Client: How does an antibody grip a site that mixes charged side chains, which are costly to pull out of water, with tyrosines and a proline-containing loop? The target is phosphoribosyl-ATP pyrophosphatase from Bacillus cereus.

Target: MENTFKLLFETIEERKRNPLPESYTNYLFSKGEDKILKKIGEECTEVIIASKNNDKEELVKEMVDVLYHCFVLLAEKNIPLEDIMEEVTERNGKLSRVGDRREIDTL

Starting Fv: VH: QITLKESGPTLVKPTQTLTLTCTFSGFSLSTELEVVSWIRQPPGKALEWLASIFWDDSKYNNPSLKSRLTVTKDTSKNQVVLTMTNMDPVDTATYYCARHEMTPLVPFTKVVWGQGTLVTVSS VL: DIQMTQSPSSLSTSVGDRVTITCRASQGNPLDFAWYQQKPGKAPKLLIYAASSLASGVASRFSGSGSGTDFTFTISSLQPEDVATYFCQQAGRGGQTFGQGTKLEIK

Structure prediction before any mutation:
Amino acid sequence: MENTFKLLFETIEERKRNPLPESYTNYLFSKGEDKILKKIGEECTEVIIASKNNDKEELVKEMVDVLYHCFVLLAEKNIPLEDIMEEVTERNGKLSRVGDRREIDTL
Amino acid sequence: QITLKESGPTLVKPTQTLTLTCTFSGFSLSTELEVVSWIRQPPGKALEWLASIFWDDSKYNNPSLKSRLTVTKDTSKNQVVLTMTNMDPVDTATYYCARHEMTPLVPFTKVVWGQGTLVTVSS
Amino acid sequence: DIQMTQSPSSLSTSVGDRVTITCRASQGNPLDFAWYQQKPGKAPKLLIYAASSLASGVASRFSGSGSGTDFTFTISSLQPEDVATYFCQQAGRGGQTFGQGTKLEIK
Repeated sequence: MENTFKLLFETIEERKRNPLPESYTNYLFSKGEDKILKKIGEECTEVIIASKNNDKEELVKEMVDVLYHCFVLLAEKNIPLEDIMEEVTERNGKLSRVGDRREIDTL
Repeated sequence: QITLKESGPTLVKPTQTLTLTCTFSGFSLSTELEVVSWIRQPPGKALEWLASIFWDDSKYNNPSLKSRLTVTKDTSKNQVVLTMTNMDPVDTATYYCARHEMTPLVPFTKVVWGQGTLVTVSS
Repeated sequence: DIQMTQSPSSLSTSVGDRVTITCRASQGNPLDFAWYQQKPGKAPKLLIYAASSLASGVASRFSGSGSGTDFTFTISSLQPEDVATYFCQQAGRGGQTFGQGTKLEIK
């Protein structure tokens, strides 16, 4: 299960290295960052609509679309998925340490 | 209930321009992720992809033929038109249009083909 | 440029036999690899996509496998209605490339 998101991101990066014109991922890369950012906003709106409609199946689908487009943005900007995972891990470490009194300047 | 049908001349003389129309129903080529492609099959030979047109009017032609091919769409009529210049007897083939829906990573999960139309190029 | 080599070019076997057809694609992403069935006078029908995924409405006796350059299509138990030409497809940077086909007949 954990490998599913890694596999998704690795496949997106493979599309960047070995493009297929008829792939939606390559369509997004060919249109560039502003198109990818627009799609993120559009899919976030669809998440809001699905949530307000109490449509669980649609909410799951739209959430996946948001995550997918976010991963395309990371690949477009050459940001490895590992950087995202390291940030998540650092935040979990800070939340799980009782008594940590250091100022946290990265949150 | 997606259907596609190719129409146009069945006999073309060498050097003439071929114009084929794909008329379809059950989807709109203005809907995001929809793609229509043209593929041909010479008698007894392998299929050859010719061109594709996307919902946003993006177009891709087979590089070996790209100067001869023009693809356009009319979404109000549910039609895609292929134009191929300077026809030669080697271009004799059955011409198909096909629709596929892209998914984020896998482009060929749902493909529907037209019945095809045979175009013979001879004097 | 993708080079496609499909074998055998023809095959004659008995109802109930296992059928194996192979295709070598010089390059390309397995996610863009597919198998088709074409009966005489008919348009091609998609059987397998993404190298191993069964298309909707296709009988479970059909399967595909492989990655990298070598791909295999299998009919686990040949039926009379399976008489057809079978061919592979690999998409890539230059568009779509199709194998030359394997004509399958019943002995």

Consultant: In principle, by pairing charges and covering nonpolar surfaces. All structures and binding effects here are computed predictions, not measurements. HC and LC mark the antibody's heavy and light chain residues, and unmarked residues are the target's. Numbering is sequential along each chain.

Client: The first round combines HC Tyr60 to Ala with HC Pro104 to Met. The tyrosine rests on Pro21; the proline meets Tyr68 and has a backbone hydrogen bond to Thr25.

Consultant: The pair ranks worse. No reliable binding position emerges, so contacts cannot explain why. The start remains the parent sequence, the one each round builds on.

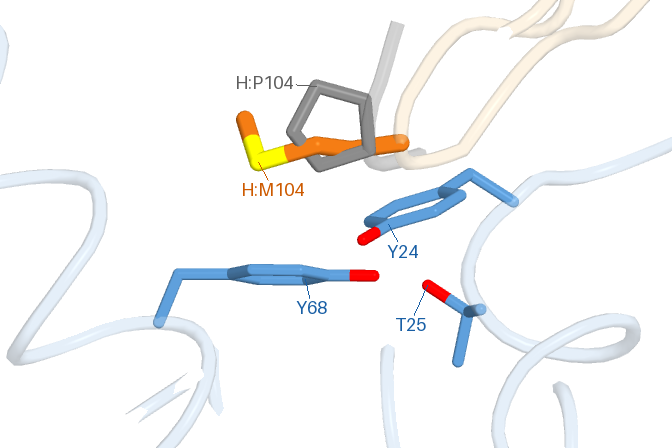
HC Pro104 to Met near Tyr24, Thr25 and Tyr68, with the old side chain gray, the new orange and target residues blue. Dashes in these pictures mark polar contacts in a single prediction; the description keeps to bonds found in a majority of the models.

Client: LC Leu31 lies against Thr11. What about LC Leu31 to Trp?

Consultant: It is predicted to weaken binding. The larger ring may not fit, but the complex is too uncertain to tell.

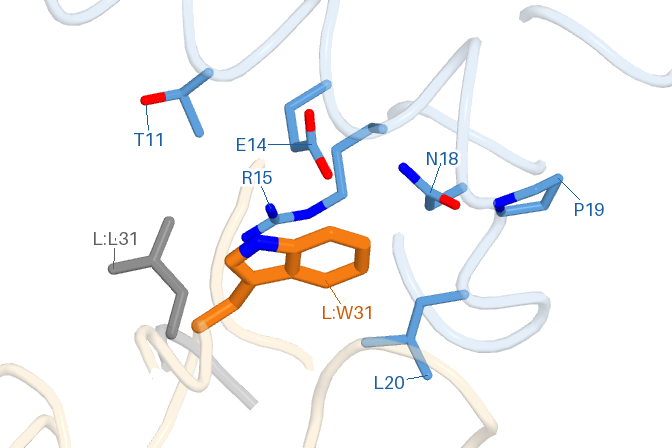
LC Leu31 to Trp near Thr11, Glu14 and Arg15.

Client: And HC Ser58 to Tyr with HC Thr103 to Val? The originals only graze Lys31 and Tyr24, respectively.

Consultant: The ranking hardly moves, and neither is kept. The tyrosine reaches Pro21, but the antibody shifts and loses salt bridges to Lys31 and Arg15, perhaps cancelling the gain.

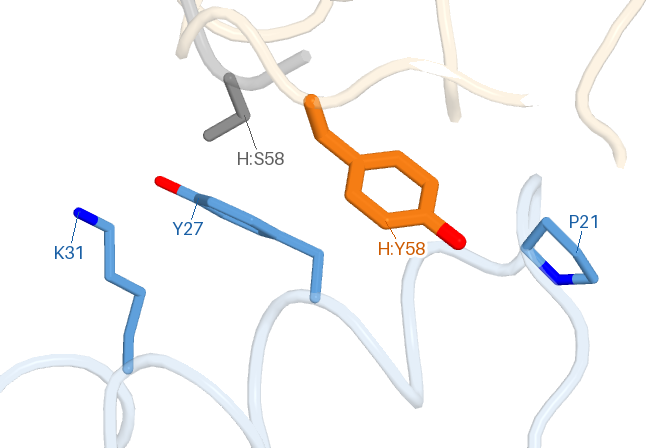
HC Ser58 to Tyr near Pro21, Tyr27 and Lys31.

Client: In CDR-L3, LC Gln96 hydrogen-bonds to Glu22. What does LC Gln96 to Arg do?

Consultant: This substitution is predicted to strengthen binding and enters the parent sequence. Arginine forms a salt bridge with Glu22. Giving that carboxylate a positive partner apparently outweighs losing the bridge from LC Asp32 to Arg15.

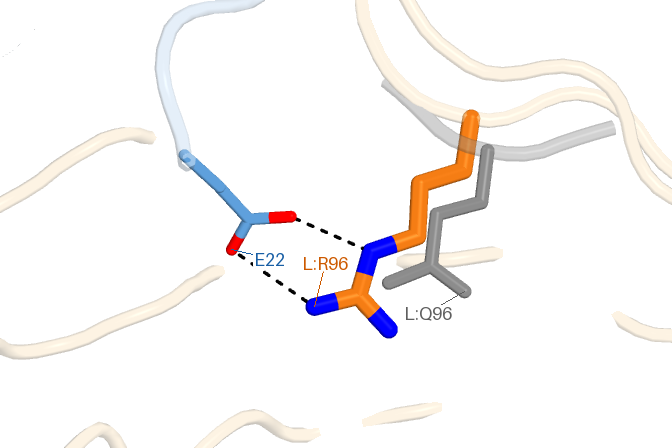
LC Gln96 to Arg beside Glu22.

Client: Next come HC Asp56 to Met and LC Leu31 to Asp. HC Asp56 hydrogen-bonds to Tyr27 and pairs with Lys31; the leucine now lies along Glu14, Arg15 and Asn18 through Leu20.

Consultant: That ranks far worse, with no dependable placement. Removing polar bonds at one spot and charging a packed surface at another could each contribute.

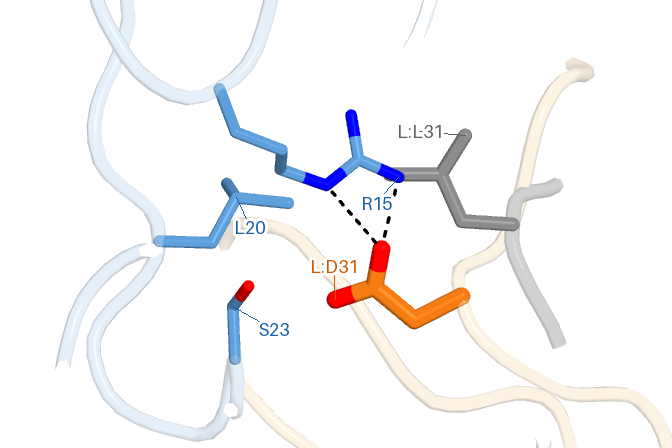
LC Leu31 to Asp near Arg15, Leu20 and Ser23, with the old binder overlaid on the new pose.

Client: What of HC Ser58 to Asp with HC Tyr60 to Ala, in CDR-H2? The serine now hydrogen-bonds to Lys31, and the tyrosine covers Pro21 and Glu22.

Consultant: Together they are predicted to weaken binding. Aspartate bonds to Ser30 and pairs with Lys31, and alanine still meets Pro21. However, the bridge from HC Glu32 to Lys39 disappears and packing around Glu22 rearranges, which may cost more.

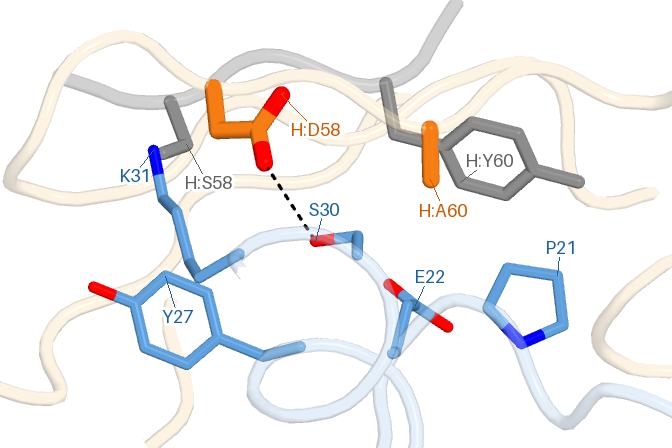
HC Ser58 to Asp and HC Tyr60 to Ala near Pro21, Glu22, Ser30 and Lys31.

Client: HC His100 touches Glu22, and LC Arg93 hydrogen-bonds to Asn18. How do HC His100 to Arg and LC Arg93 to Ser fare?

Consultant: They rank worse, although the new arginine pairs with Glu22 and the serine bonds to Pro19, backbone to backbone. Possibly a second cation is redundant at Glu22, or the approach of HC Glu32 to Glu43 brings repulsion.

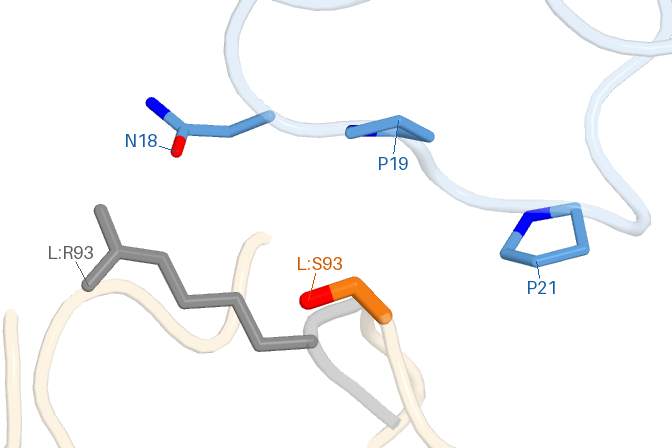
LC Arg93 to Ser near Asn18, Pro19 and Pro21.

Client: And LC Arg93 to Tyr alone, at that Asn18 contact?

Consultant: Weaker binding is predicted. Tyrosine keeps the hydrogen bond and adds packing against Asn18, so the contacts leave this unexplained.

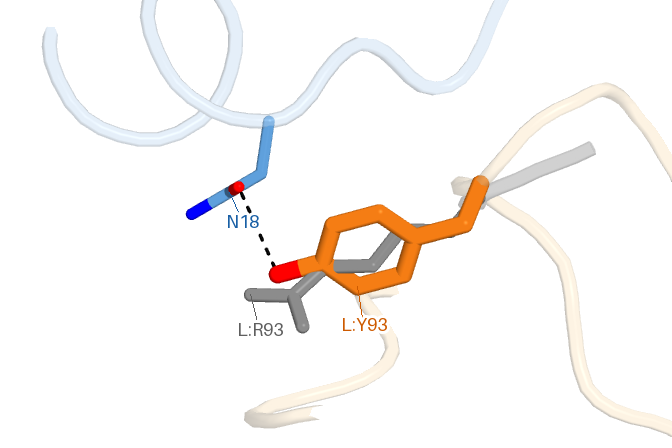
LC Arg93 to Tyr beside Asn18.

Client: What about LC Arg96 to His, at the salt bridge with Glu22?

Consultant: It ranks worse. Histidine, usually neutral, offers only a hydrogen bond, as glutamine does. That suggests the charge matters.

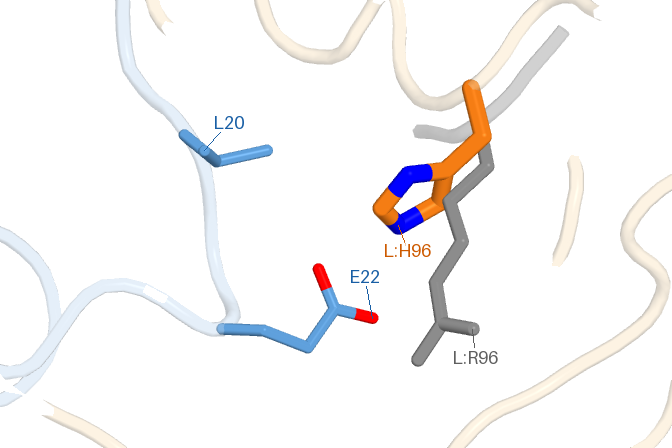
LC Arg96 to His near Leu20 and Glu22.

Client: HC Phe54 sits against Glu22 and Tyr27. Does HC Phe54 to Leu matter?

Consultant: Predicted binding is about unchanged, and phenylalanine stays. Leucine holds Tyr27 while HC Trp49 takes up contact with Glu22, so the ring seems dispensable.

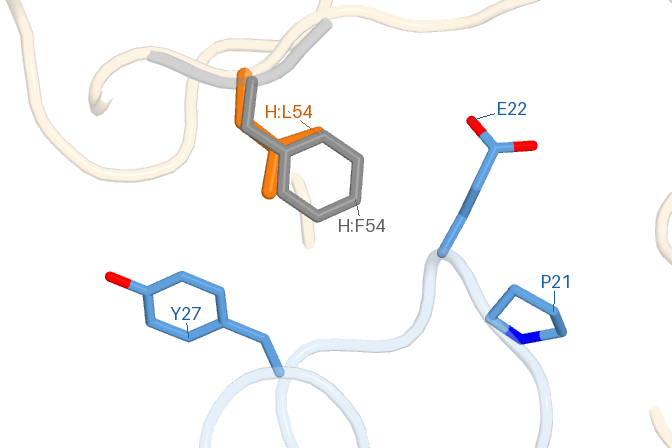
HC Phe54 to Leu near Pro21, Glu22 and Tyr27.

Client: Suppose HC Asp56 to Tyr accompanies LC Arg96 to His, changing the partners of Tyr27, Lys31 and Glu22?

Consultant: That ranks about level with the parent sequence, which stands. The antibody shifts, with tyrosine against Tyr27 and histidine hydrogen-bonded to Glu22. Since the histidine alone ranks worse, the tyrosine may compensate.

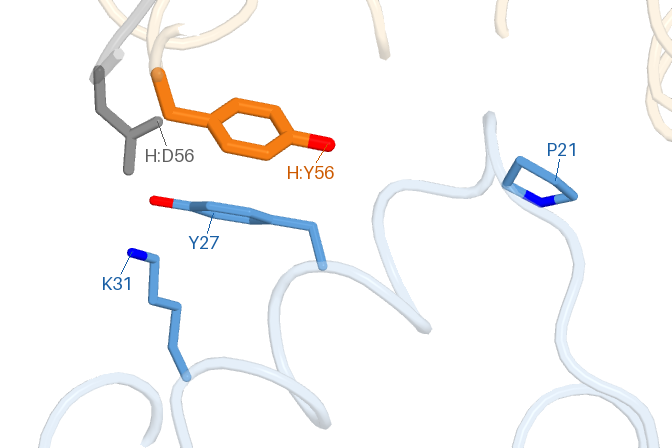
HC Asp56 to Tyr near Pro21, Tyr27 and Lys31.

Client: Now HC Leu105 to Asp with LC Gly92 to Ile? The leucine contacts Thr11 and has a backbone hydrogen bond to Arg15; the glycine brushes Pro19 through Pro21.

Consultant: This is predicted to weaken binding greatly. The backbone bond survives and isoleucine still only skims the loop, but the leucine's packing goes, as do CDR-H2 contacts with Tyr27. Burying a carboxylate is a plausible cost, though neither substitution is isolated.

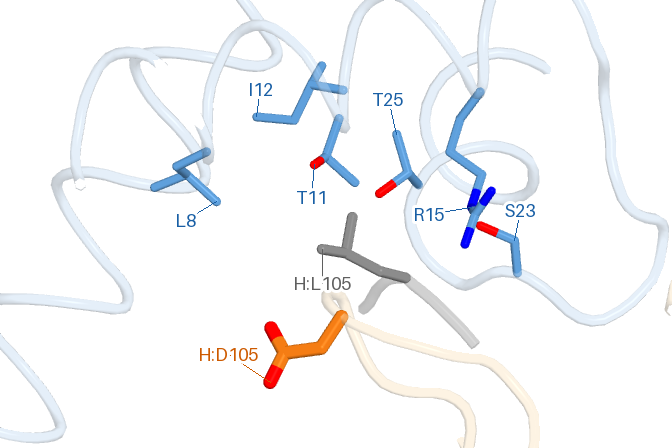
HC Leu105 to Asp near Leu8, Thr11, Ile12 and Arg15.

Client: How about HC Asp56 to Trp, at Tyr27 and Lys31, with LC Gly92 to Met, at that lightly touched loop?

Consultant: The combination ranks worse. Tryptophan meets Tyr27 and methionine reaches Glu22 and Ser23, but the antibody moves and loses hydrogen bonds to Glu22 and Lys31. The added bulk may displace it.

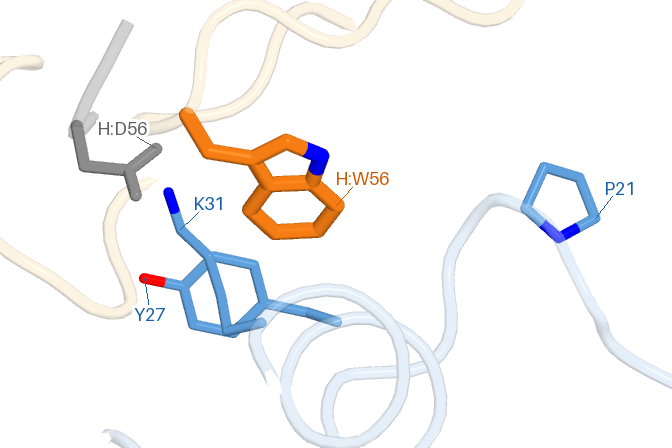
HC Asp56 to Trp near Pro21, Tyr27 and Lys31.

Client: And HC Pro104 to Tyr with LC Arg93 to Ser? The proline, in CDR-H3, contacts Thr25 and Tyr68; the arginine bonds to Asn18.

Consultant: This ranks better, and both join the parent sequence. Tyrosine keeps a backbone bond to Thr25, nestles among Tyr24, Asp65, Tyr68 and His69, and hydrogen-bonds to Asp65. Serine rests on Pro19 with a backbone bond. Filling that aromatic patch may drive the gain, but the serine's share is unknown.

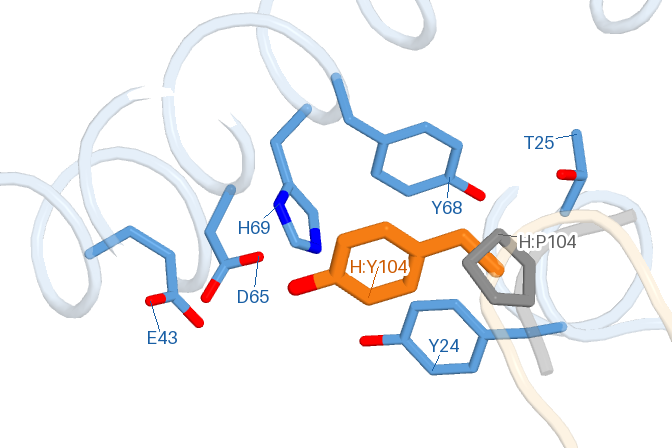
HC Pro104 to Tyr near Tyr24, Asp65, Tyr68 and His69.

Client: What follows from HC Tyr104 to Leu in that patch, with HC Tyr60 to Met over Pro21?

Consultant: The design ranks far worse. Methionine retains Pro21, while leucine keeps Tyr24 and Tyr68 but misses Asp65 and His69. Tyrosine's reach and hydroxyl probably matter there, though both substitutions could contribute.

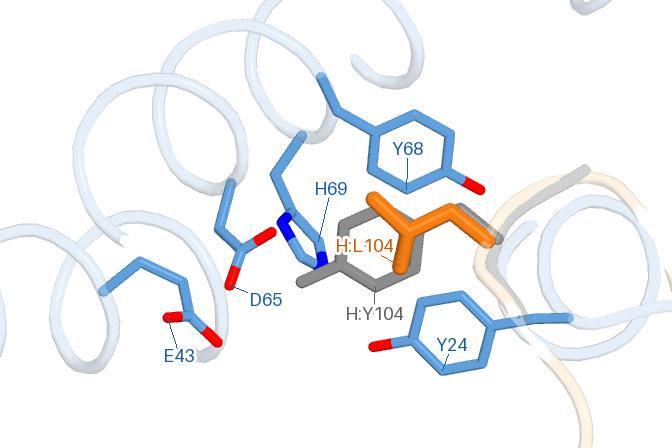
HC Tyr104 to Leu near Tyr24, Asp65, Tyr68 and His69.

Client: And HC Tyr60 to Ala, again at Pro21, with HC Glu101 to Lys, where the glutamate has no lasting target contact?

Consultant: The pair is predicted to strengthen binding, and both are kept. Alanine still touches Pro21, HC Trp49 replaces HC Phe54 against Glu22, and lysine finds no stable target partner. The same alanine appears in two pairs that rank worse, so lysine may help through loop shape or overall charge, but the contacts do not settle it.

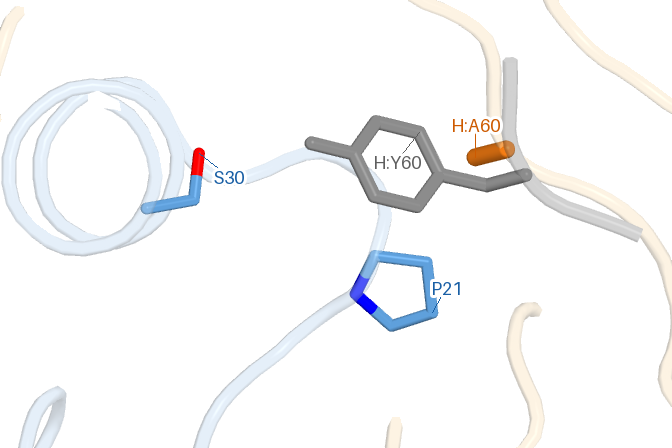
HC Tyr60 to Ala near Pro21 and Ser30.

Client: Which design ranks best overall?

Consultant: The one carrying HC Tyr60 to Ala, HC Glu101 to Lys, HC Pro104 to Tyr, LC Arg93 to Ser and LC Gln96 to Arg. It ranks far better than the start, with a confidently predicted interface.

Its sequence: VH: QITLKESGPTLVKPTQTLTLTCTFSGFSLSTELEVVSWIRQPPGKALEWLASIFWDDSKANNPSLKSRLTVTKDTSKNQVVLTMTNMDPVDTATYYCARHKMTYLVPFTKVVWGQGTLVTVSS VL: DIQMTQSPSSLSTSVGDRVTITCRASQGNPLDFAWYQQKPGKAPKLLIYAASSLASGVASRFSGSGSGTDFTFTISSLQPEDVATYFCQQAGSGGRTFGQGTKLEIK

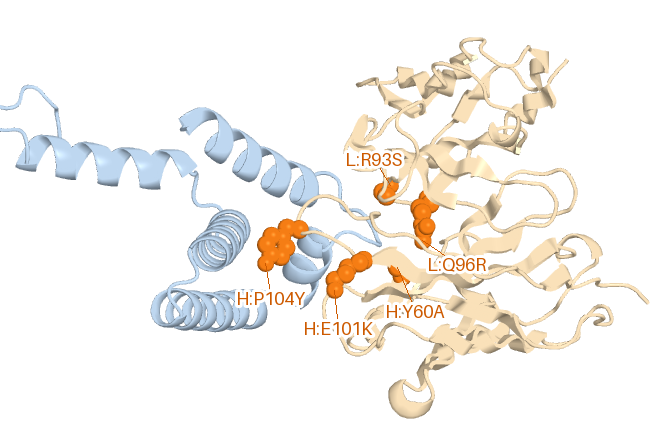
The final complex, with the target pale blue, the binder pale orange and side chains differing from the start as orange spheres.

Client: So what does this target want from a binder?

Consultant: The predictions most directly favor a positive partner for Glu22, supplied by LC Arg96. Paired substitutions also point to HC Tyr104, an aromatic ring whose hydroxyl can reach Asp65, and to nonpolar HC Leu105 against Leu8 and Thr11. Around these, HC Phe54 and HC Trp55 cover Tyr27, with leucine tolerated in place of the phenylalanine, while HC Glu32, HC Asp56 and LC Asp32 pair with Lys39, Lys31 and Arg15.

They disfavor tryptophan at LC position 31 and tyrosine at LC position 93. Less certainly, they argue against aspartate at either packed leucine, bulk at LC Gly92, and a second arginine at Glu22. An added contact appears to help only when it is worth more than what it displaces.